Fitting a minibinder to guanylate kinase

How can a small helical protein grip a surface that mixes arginines, acidic side chains and exposed tyrosines? Charges need suitable partners, rings need cover, and any polar group taken out of water needs a replacement hydrogen bond. The target here is guanylate kinase from Lactobacillaceae. All structures and effects that follow are predicted by computation, and none has been checked in the laboratory.

Target sequence: MDAKKLIVITGPSGSGKTSLRDYVIDKYHAAKVITHTTRAPRDGEQNGIDYYFENNESFNQLHLLEHVEYSHAKYGSSMEGINEAWNKNDLAIIVLDTLGAATYKEKLGDQAIVLFVQVNDPVILRERMIKRGDDIERVNQRICSNEYKRDIEIPDNLKDVSTIIENNDWQKAQKQVDELIKTI

Starting binder: QEELTEEEERELREFIERQLDPESTISEEMREEIFSRLVQRRGGDASEEFYESAFPDIIDDMYQ

Backbone model:
């Protein structure tokens, strides 16, 4: 019913989340949700492009959906940021961890389209992590670990509310996303 | 580059948790990514001072 949709991309490290986000932005002109930070802008950064740069008071007034705070800075995404993206395009996009994706689905209901991107072929995942510049010994240890095996499975709280994107083959992953976007 | 011992890994994971405010809403996968990036950047230097200096850049990369 609502024309405004938000694609939420999540999944394990190395699955191609950022590449898929960039594909959707480039092809469908999806508006990237701009996140907020309390750190000062660095040289060349612009408010409303790289981040919304907040002070503590303005950050605390936000309707945050998820956030990270540590000793010297706060980062987060908000309903305000989502609405600004929707002012630019009916289709918005964000990359989140699985906890954030679950929160977005709970808060936004049918407006949130959660994509869980995975690579379940360990040979392909290893090749991509090495090409990314990851250390070969750590990649091999990670792929063989019990922690990795748990991390590549879709969490229970996302199974019934997500579309799984198998990125073992990039062209097939793109086609799967293209077909999904036709339906929204 | 040397692998971290089990105790060094435990200490680094405890460091990560001390940096994060308890109200932060991040998953174990994001914590594991922070851990992996800190290990990758440390080289032979395992000091807490090094980790404190690298932590902000890693969080920033994840939110951009």
């Amino acid at each position: 019913m609502d024309a405004k949709k938000l694609i939420v991309i999540t999944g394990p490290s190395g699955s191609g989340k950022t590449s898929l986000r960039d594909y959707v932005i480039d092809k469908y002109h999806a508006a990237k949700v701009i996140t907020h930070t309390t750190r000062a802008p660095r040289d060349g950064e612009q408010n409303g492009i790289d981040y919304y740069f907040e002070n503590n008071e303005s950050f605390n007034q936000l309707h945050l959906l998820e956030h990270v705070e540590y000793s010297h800075a706060k980062y987060g995404s908000s309903m305000e940021g989502i609405n600004e993206a929707w002012n630019k395009n009916d289709l918005a996009i964000i990359v989140l961890d699985t906890l954030g994706a679950a929160t977005y689905k709970e808060k936004l209901g049918d407006q949130a389209i959660v994509l869980f991107v995975q690579v379940n072929d360990p040979v392909i995942l290893r090749e991509r992590m090495i090409k990314r510049g990851d250390d070969i010994e750590r990649v091999n240890q990670r792929i063989c670990s019990n922690e990795y095996k748990r991390d590549i499975e879709i969490p229970d709280n996302l199974k019934d509310v997500s579309t799984i994107i198998e990125n073992n083959d990039w062209q097939k992953a793109q086609k799967q996303v293209d077909e999904l976007i036709k339906t929204i | 580059q040397e692998e971290l011992t089990e105790e060094e890994e435990r200490e680094l994971r405890e460091f990560i948790e001390r940096q994060l405010d308890p109200e932060s809403t991040i998953s174990e996968e994001m914590r594991e990514e922070i851990f992996s990036r800190l290990v990758q950047r440390r080289g032979g230097d395992a000091s807490e001072e090094f980790y404190e200096s690298a932590f902000p850049d890693i969080i920033d990369d994840m939110y951009q």

At the start, a binder loop spanning Asp21 to Ser27 runs along the target strand from Glu66 to Glu69. The binder's second helix lies by target Asp97, and its third meets the target's tyrosines and arginines. Each mutant is compared with the parent, the best design up to that point.

What happens with L20N in the loop and E29N in the second helix? The predicted loss is large, and the parent stays. Binder Leu20 only grazes the target, whereas Glu29 rests against target Asp97 and Thr98 and hydrogen bonds to the latter's backbone. A shorter asparagine may not reach, but the mutant has no reliable pose in which to check.

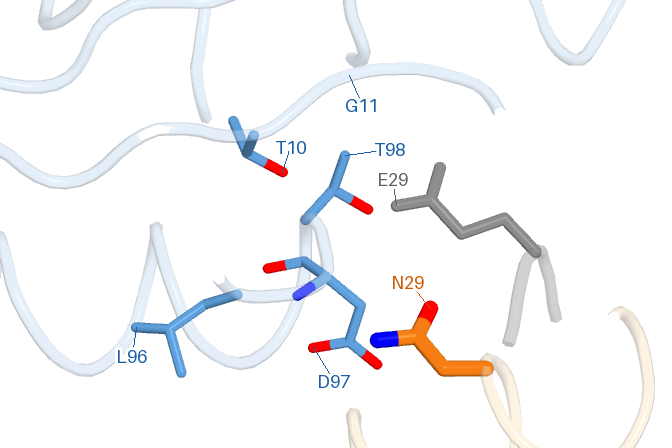
E29N near target Asp97 and Thr98, with the mutant laid onto the parent's pose; in close-ups the old side chain is gray, the new one orange and target residues blue. In every panel, a dashed line is a polar contact in that particular model; the text follows the consensus of the predictions, so the two can differ.

How does the binder respond to L4P near its N-terminus and S36D in the second helix? It is predicted to bind better, and this mutant becomes the parent. Neither original residue has a lasting contact. Pro4 merely brushes target Arg138, while Asp36 forms salt bridges with target Arg138 and Arg142. That charge pairing is the likelier cause, though the substitutions are not tested separately.

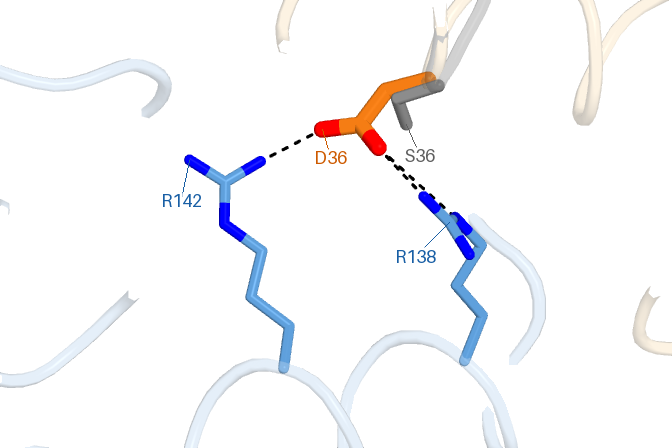
S36D with target Arg138 and Arg142.

What follows from E29D and M30N, neighbors in the second helix? A large predicted loss rules them out. In the parent, Glu29 pairs with target Lys17 and hydrogen bonds to Thr98, while Met30 lies against target Val68 and Asp97. Shortening the acid and making its neighbor polar could undo both attachments, but no dependable pose emerges.

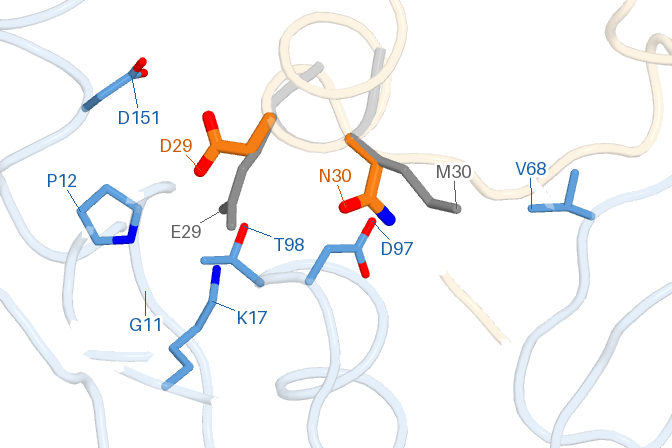
E29D and M30N laid onto the parent's pose, near target Lys17, Val68, Asp97 and Thr98.

And E29T with D36E, on the same helix? This mutant is predicted to bind far worse, so the parent is kept. Thr29 gives up the links to target Lys17 and Asp97 and only skims Gly11, Pro12 and Thr98. Glu36 holds target Arg142 but loses Arg138, and binder Glu33 loses its hydrogen bond to target Ser13. Keeping a charge need not keep its partners.

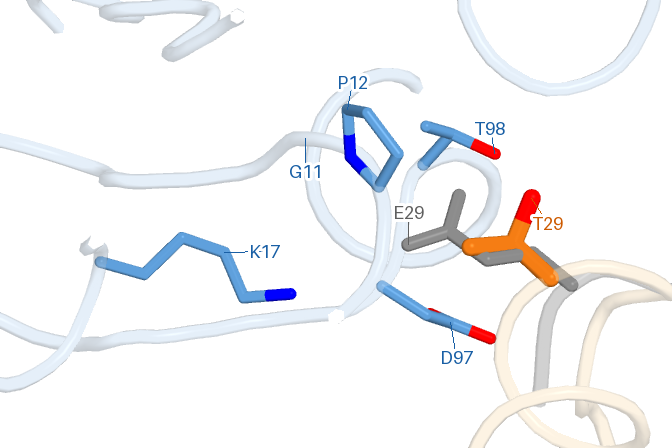
E29T among target Gly11, Pro12, Lys17, Asp97 and Thr98.

What do D21S in the loop and E32D in the second helix bring? They bring a predicted gain and are carried forward. Ser21 keeps the backbone hydrogen bond to target Glu69 while removing a negative charge beside it. Glu32 has no steady partner, but Asp32 forms a salt bridge with target Arg150, at the price of sitting against Asp151. Relieved repulsion and the new ion pair may both contribute.

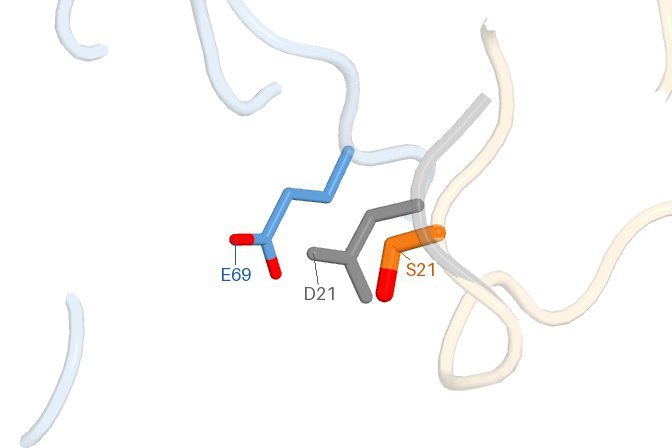
D21S beside target Glu69.

How do E29Q and M30F fare in the second helix? The mutant is predicted to bind better and takes over as parent. Gln29 leaves target Asp97 and Thr98 to settle against Gly11 and Pro12 and hydrogen bond to the backbone of Asp151. Phe30 covers target Val68 as well as Asp97, whereas Met30 in this parent reaches only Asp97. Plausibly, the amide keeps glutamate's reach without its charge among acids, and the ring fills space better.

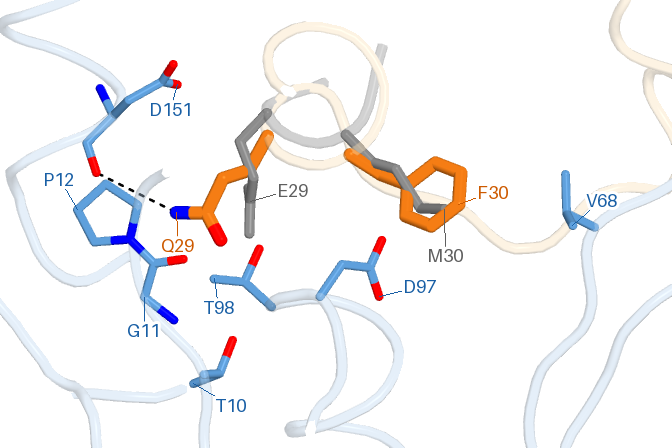
E29Q and M30F with target Gly11, Pro12, Val68, Asp97, Thr98 and Asp151.

What comes of Q19G in the first helix and E28Q in the second? The result is a predicted loss, and neither is kept. Gln19 hardly meets the target, while Gly19 gains a backbone hydrogen bond to target Ser71. However, binder Pro56 and Ile59 come away from target Tyr70. Gln28 still lies against target Arg150, but without a complementary charge, which may also count against it.

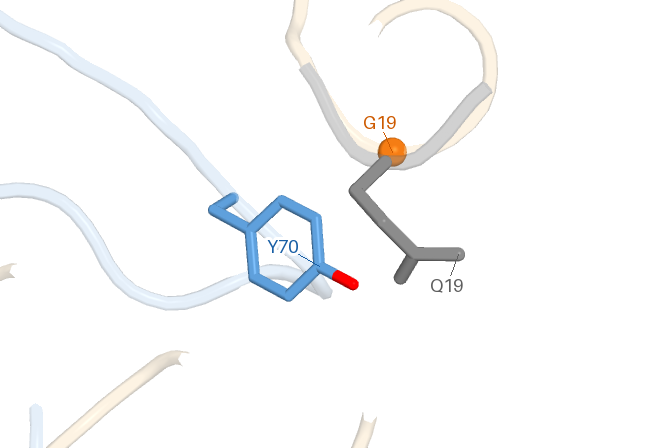
Q19G near target Tyr70.

What if T25S in the loop accompanies F30M, a return to methionine? Predicted binding is worse, and the parent stands. Ser25 preserves threonine's hydrogen bonds to the backbone of target His67 and adds contact with Glu66. Met30 lacks the ring's contact with target Val68, and binder Ser24 slips off that valine too. This fits a role for nonpolar cover there, without clearing the serine substitution.

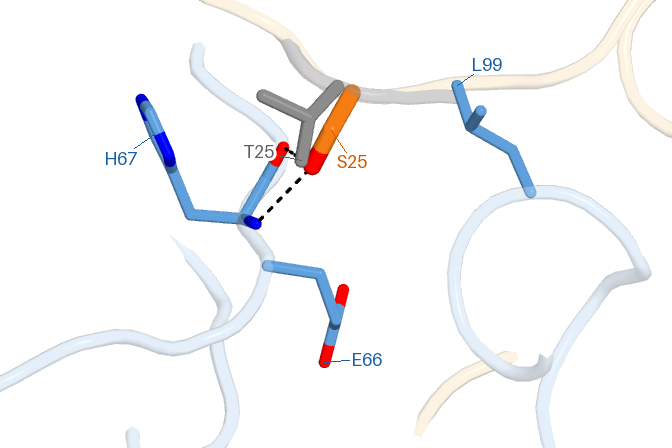
T25S near target Glu66, His67 and Leu99.

How does a pair of tyrosines, T25Y and Q29Y, perform? It gives a predicted loss and is dropped. Tyr25 leans on target Leu99 but forfeits the hydrogen bonds to His67. Tyr29 touches target Pro12, Thr98 and Pro155 but loses the bond to Asp151. The added bulk seems a poor trade for well-placed hydrogen bonds.

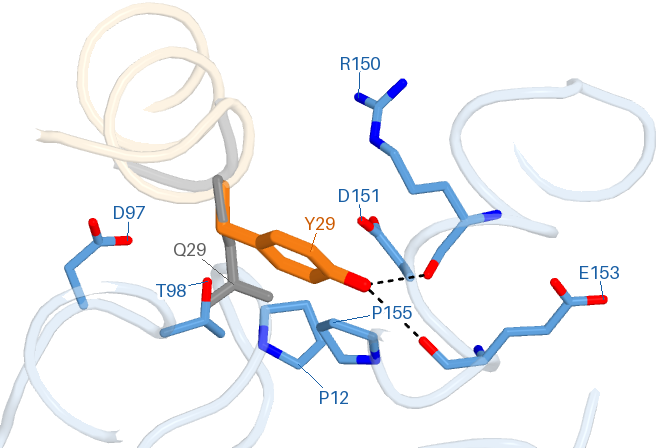
Q29Y near target Pro12, Thr98, Asp151 and Pro155.

What is the effect of E28W and E33S in the second helix? The mutant is predicted to bind much worse, leaving the parent in place. Glu28 touches target Arg150, and Trp28 spreads over Glu147 and Asp151 as well, but these charged groups are probably costly to cover. Ser33 loses glutamate's contact with target Ser13. Two acids also vanish from a helix facing arginines.

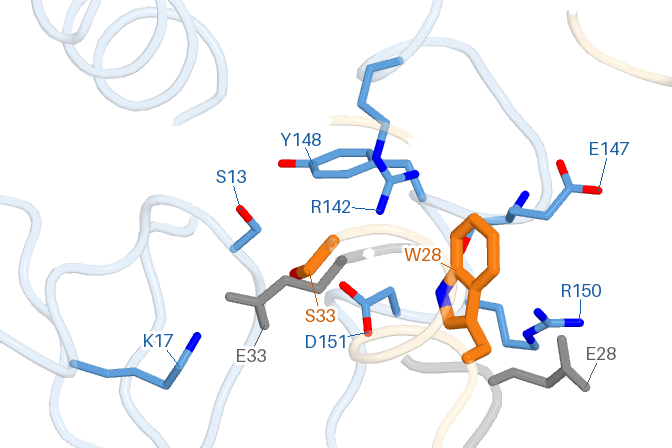
E28W and E33S with target Ser13, Glu147, Arg150 and Asp151.

What about Q1R at the N-terminus and R13G in the first helix? They produce a predicted loss and are set aside. Arg1 gains only a glancing contact with target Asp135, and Gly13 loses an equally faint one with target Glu147. These contacts explain little. Glycine may loosen the helix, and far away binder Tyr63 loses its hydrogen bond to target Thr35.

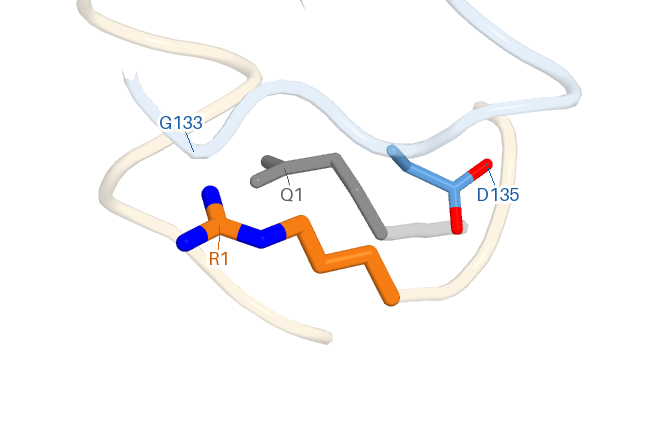
Q1R near target Gly133 and Asp135, with the parent laid onto the mutant's pose.

Where do S27E in the loop and D57G in the third helix lead? They lead to a large predicted loss, so the parent remains. Ser27 hydrogen bonds to target Asp97 through both backbone and side chain. Glu27 bonds to target Thr98 and Leu99 instead and puts a like charge near Asp97. Gly57 abandons the salt bridge with target Arg42, and binder Asp60 loses its bond to target Tyr75. Both substitutions plausibly hurt.

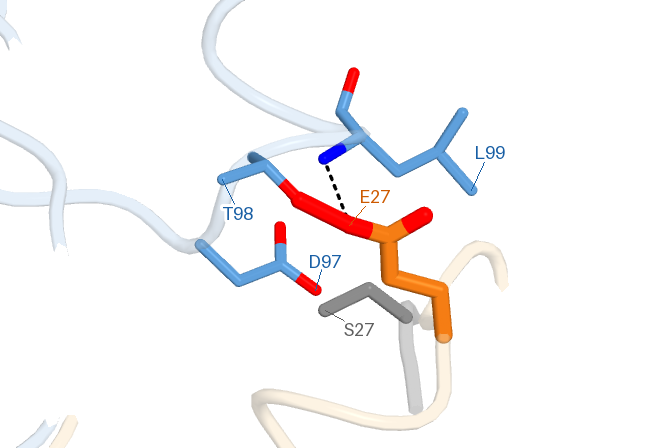
S27E with target Asp97, Thr98 and Leu99.

How does the loop substitution E23D combine with D32Y in the second helix? The pair is predicted to bind worse and goes no further. Asp23 retains the backbone hydrogen bond to target His67 but brings its charge close to Glu69. Tyr32 exchanges the salt bridge with target Arg150 for marginal contacts. Electrostatics appears to suffer at both positions.

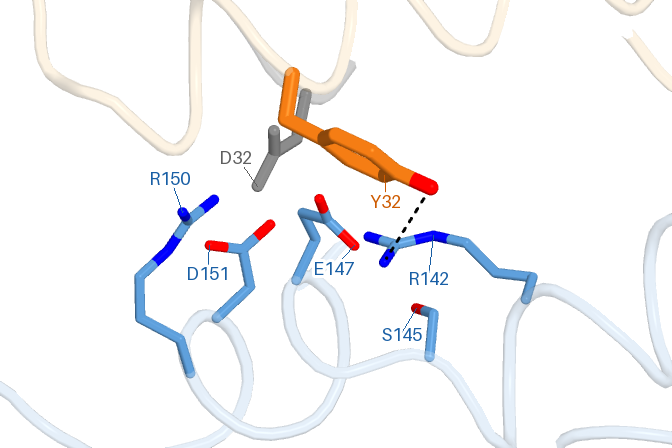
D32Y near target Arg142, Arg150 and Asp151.

What happens when E3K and E28K reverse two charges? A predicted loss follows, and the parent is unchanged. Lys3 leaves target Arg138 and scarcely reaches Asp134 and Asp135. Lys28 forms a salt bridge with target Asp151, but no longer touches Arg150, and binder Asp32 loses its bridge to that arginine. One ion pair seems to come at the expense of another.

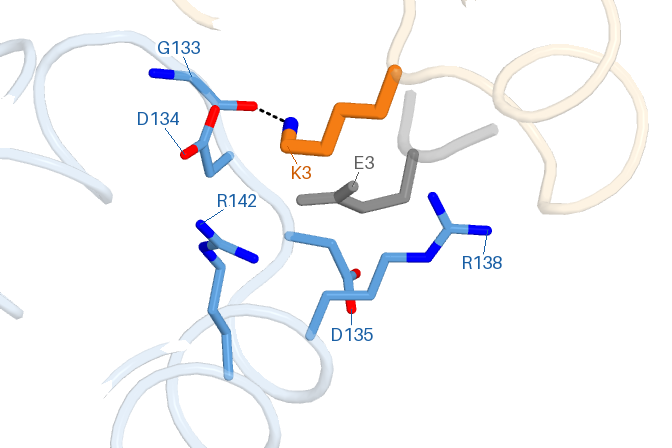
E3K near target Asp134, Asp135 and Arg138.

And E3V near the N-terminus with S27T in the loop? The predicted loss is large, and both are discarded. Val3 keeps contact with target Arg138 and adds Glu137. Thr27 keeps serine's bonds to target Asp97 and adds contact with Leu99. Nothing local accounts for so large a drop, although binder Asp60 loses some of its hold on target Tyr51 and Tyr75, hinting at a shift of the whole binder.

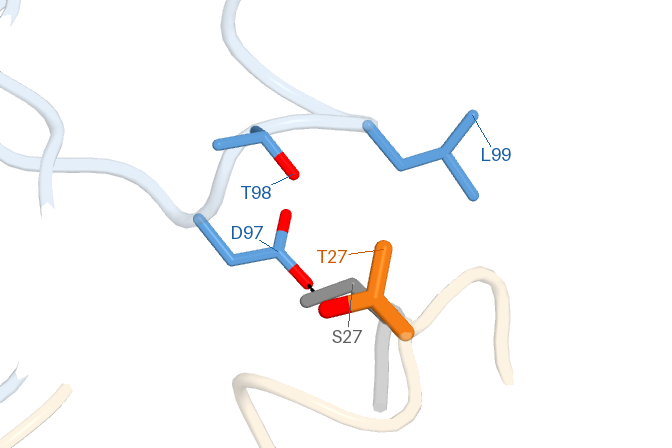
S27T with target Asp97, Thr98 and Leu99.

What results from E23G and T25S, both in the loop? Binding is predicted to be worse, and the parent is retained. Both positions keep their hydrogen bonds to target His67, so the contacts offer no explanation. Glycine and unbranched serine may leave the loop more flexible and costlier to fix in place.

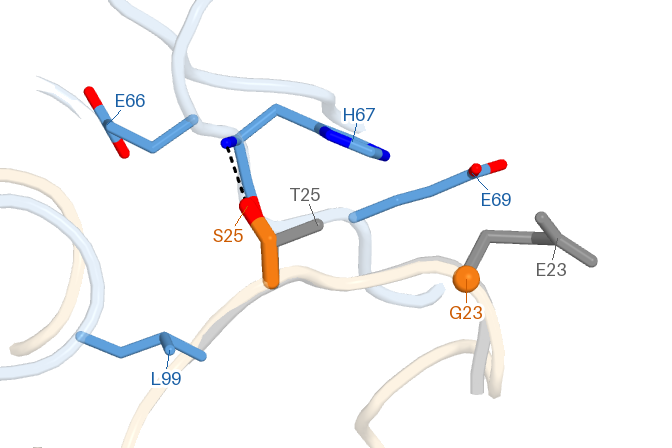
T25S and E23G near target Glu66, His67, Glu69 and Leu99.

The best design overall carries L4P, D21S, E29Q, M30F, E32D and S36D. It is predicted to bind far better than the start, with a confidently modelled interface.

Final binder: QEEPTEEEERELREFIERQLSPESTISEQFRDEIFDRLVQRRGGDASEEFYESAFPDIIDDMYQ

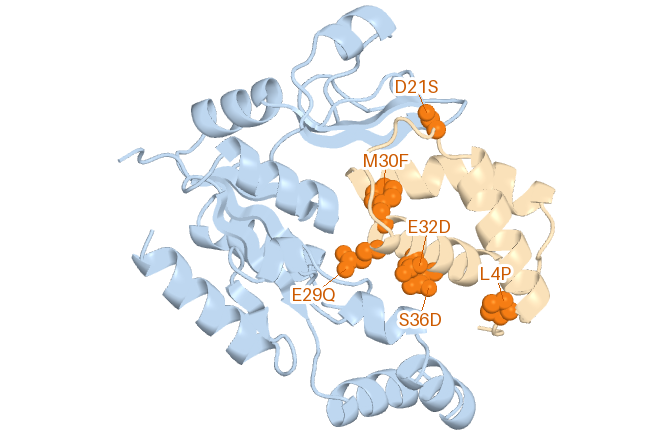
The final complex, with the target pale blue, the binder pale orange and side chains that differ from the start as orange spheres.

What, then, does this target want? The predictions favor a loop that pairs with the backbone of target His67 and Glu69, with uncharged Ser21, Thr25, and a small Ser27 bonding to target Asp97. In the second helix they favor a long neutral amide at 29, an aromatic ring at 30 over target Val68, and acids at 28 and 32 by target Arg150. Asp36 arrives with a predicted gain, though its salt bridges are not steady in the final model. In the third helix, binder Asp57 and Asp60 answer target Arg42, with Asp60 also pairing with Arg39, while Phe55, Pro56, Ile59 and Tyr63 cover the target's tyrosines.

The predictions disfavor short or bulky replacements at 29, larger side chains at 27, added acids near target Glu69 or Asp97, and glycines at the positions tried. They also disfavor trading hydrogen bonds or favorable charges for bulk. Because every mutant carries two substitutions, each of these preferences is an inference from pairs.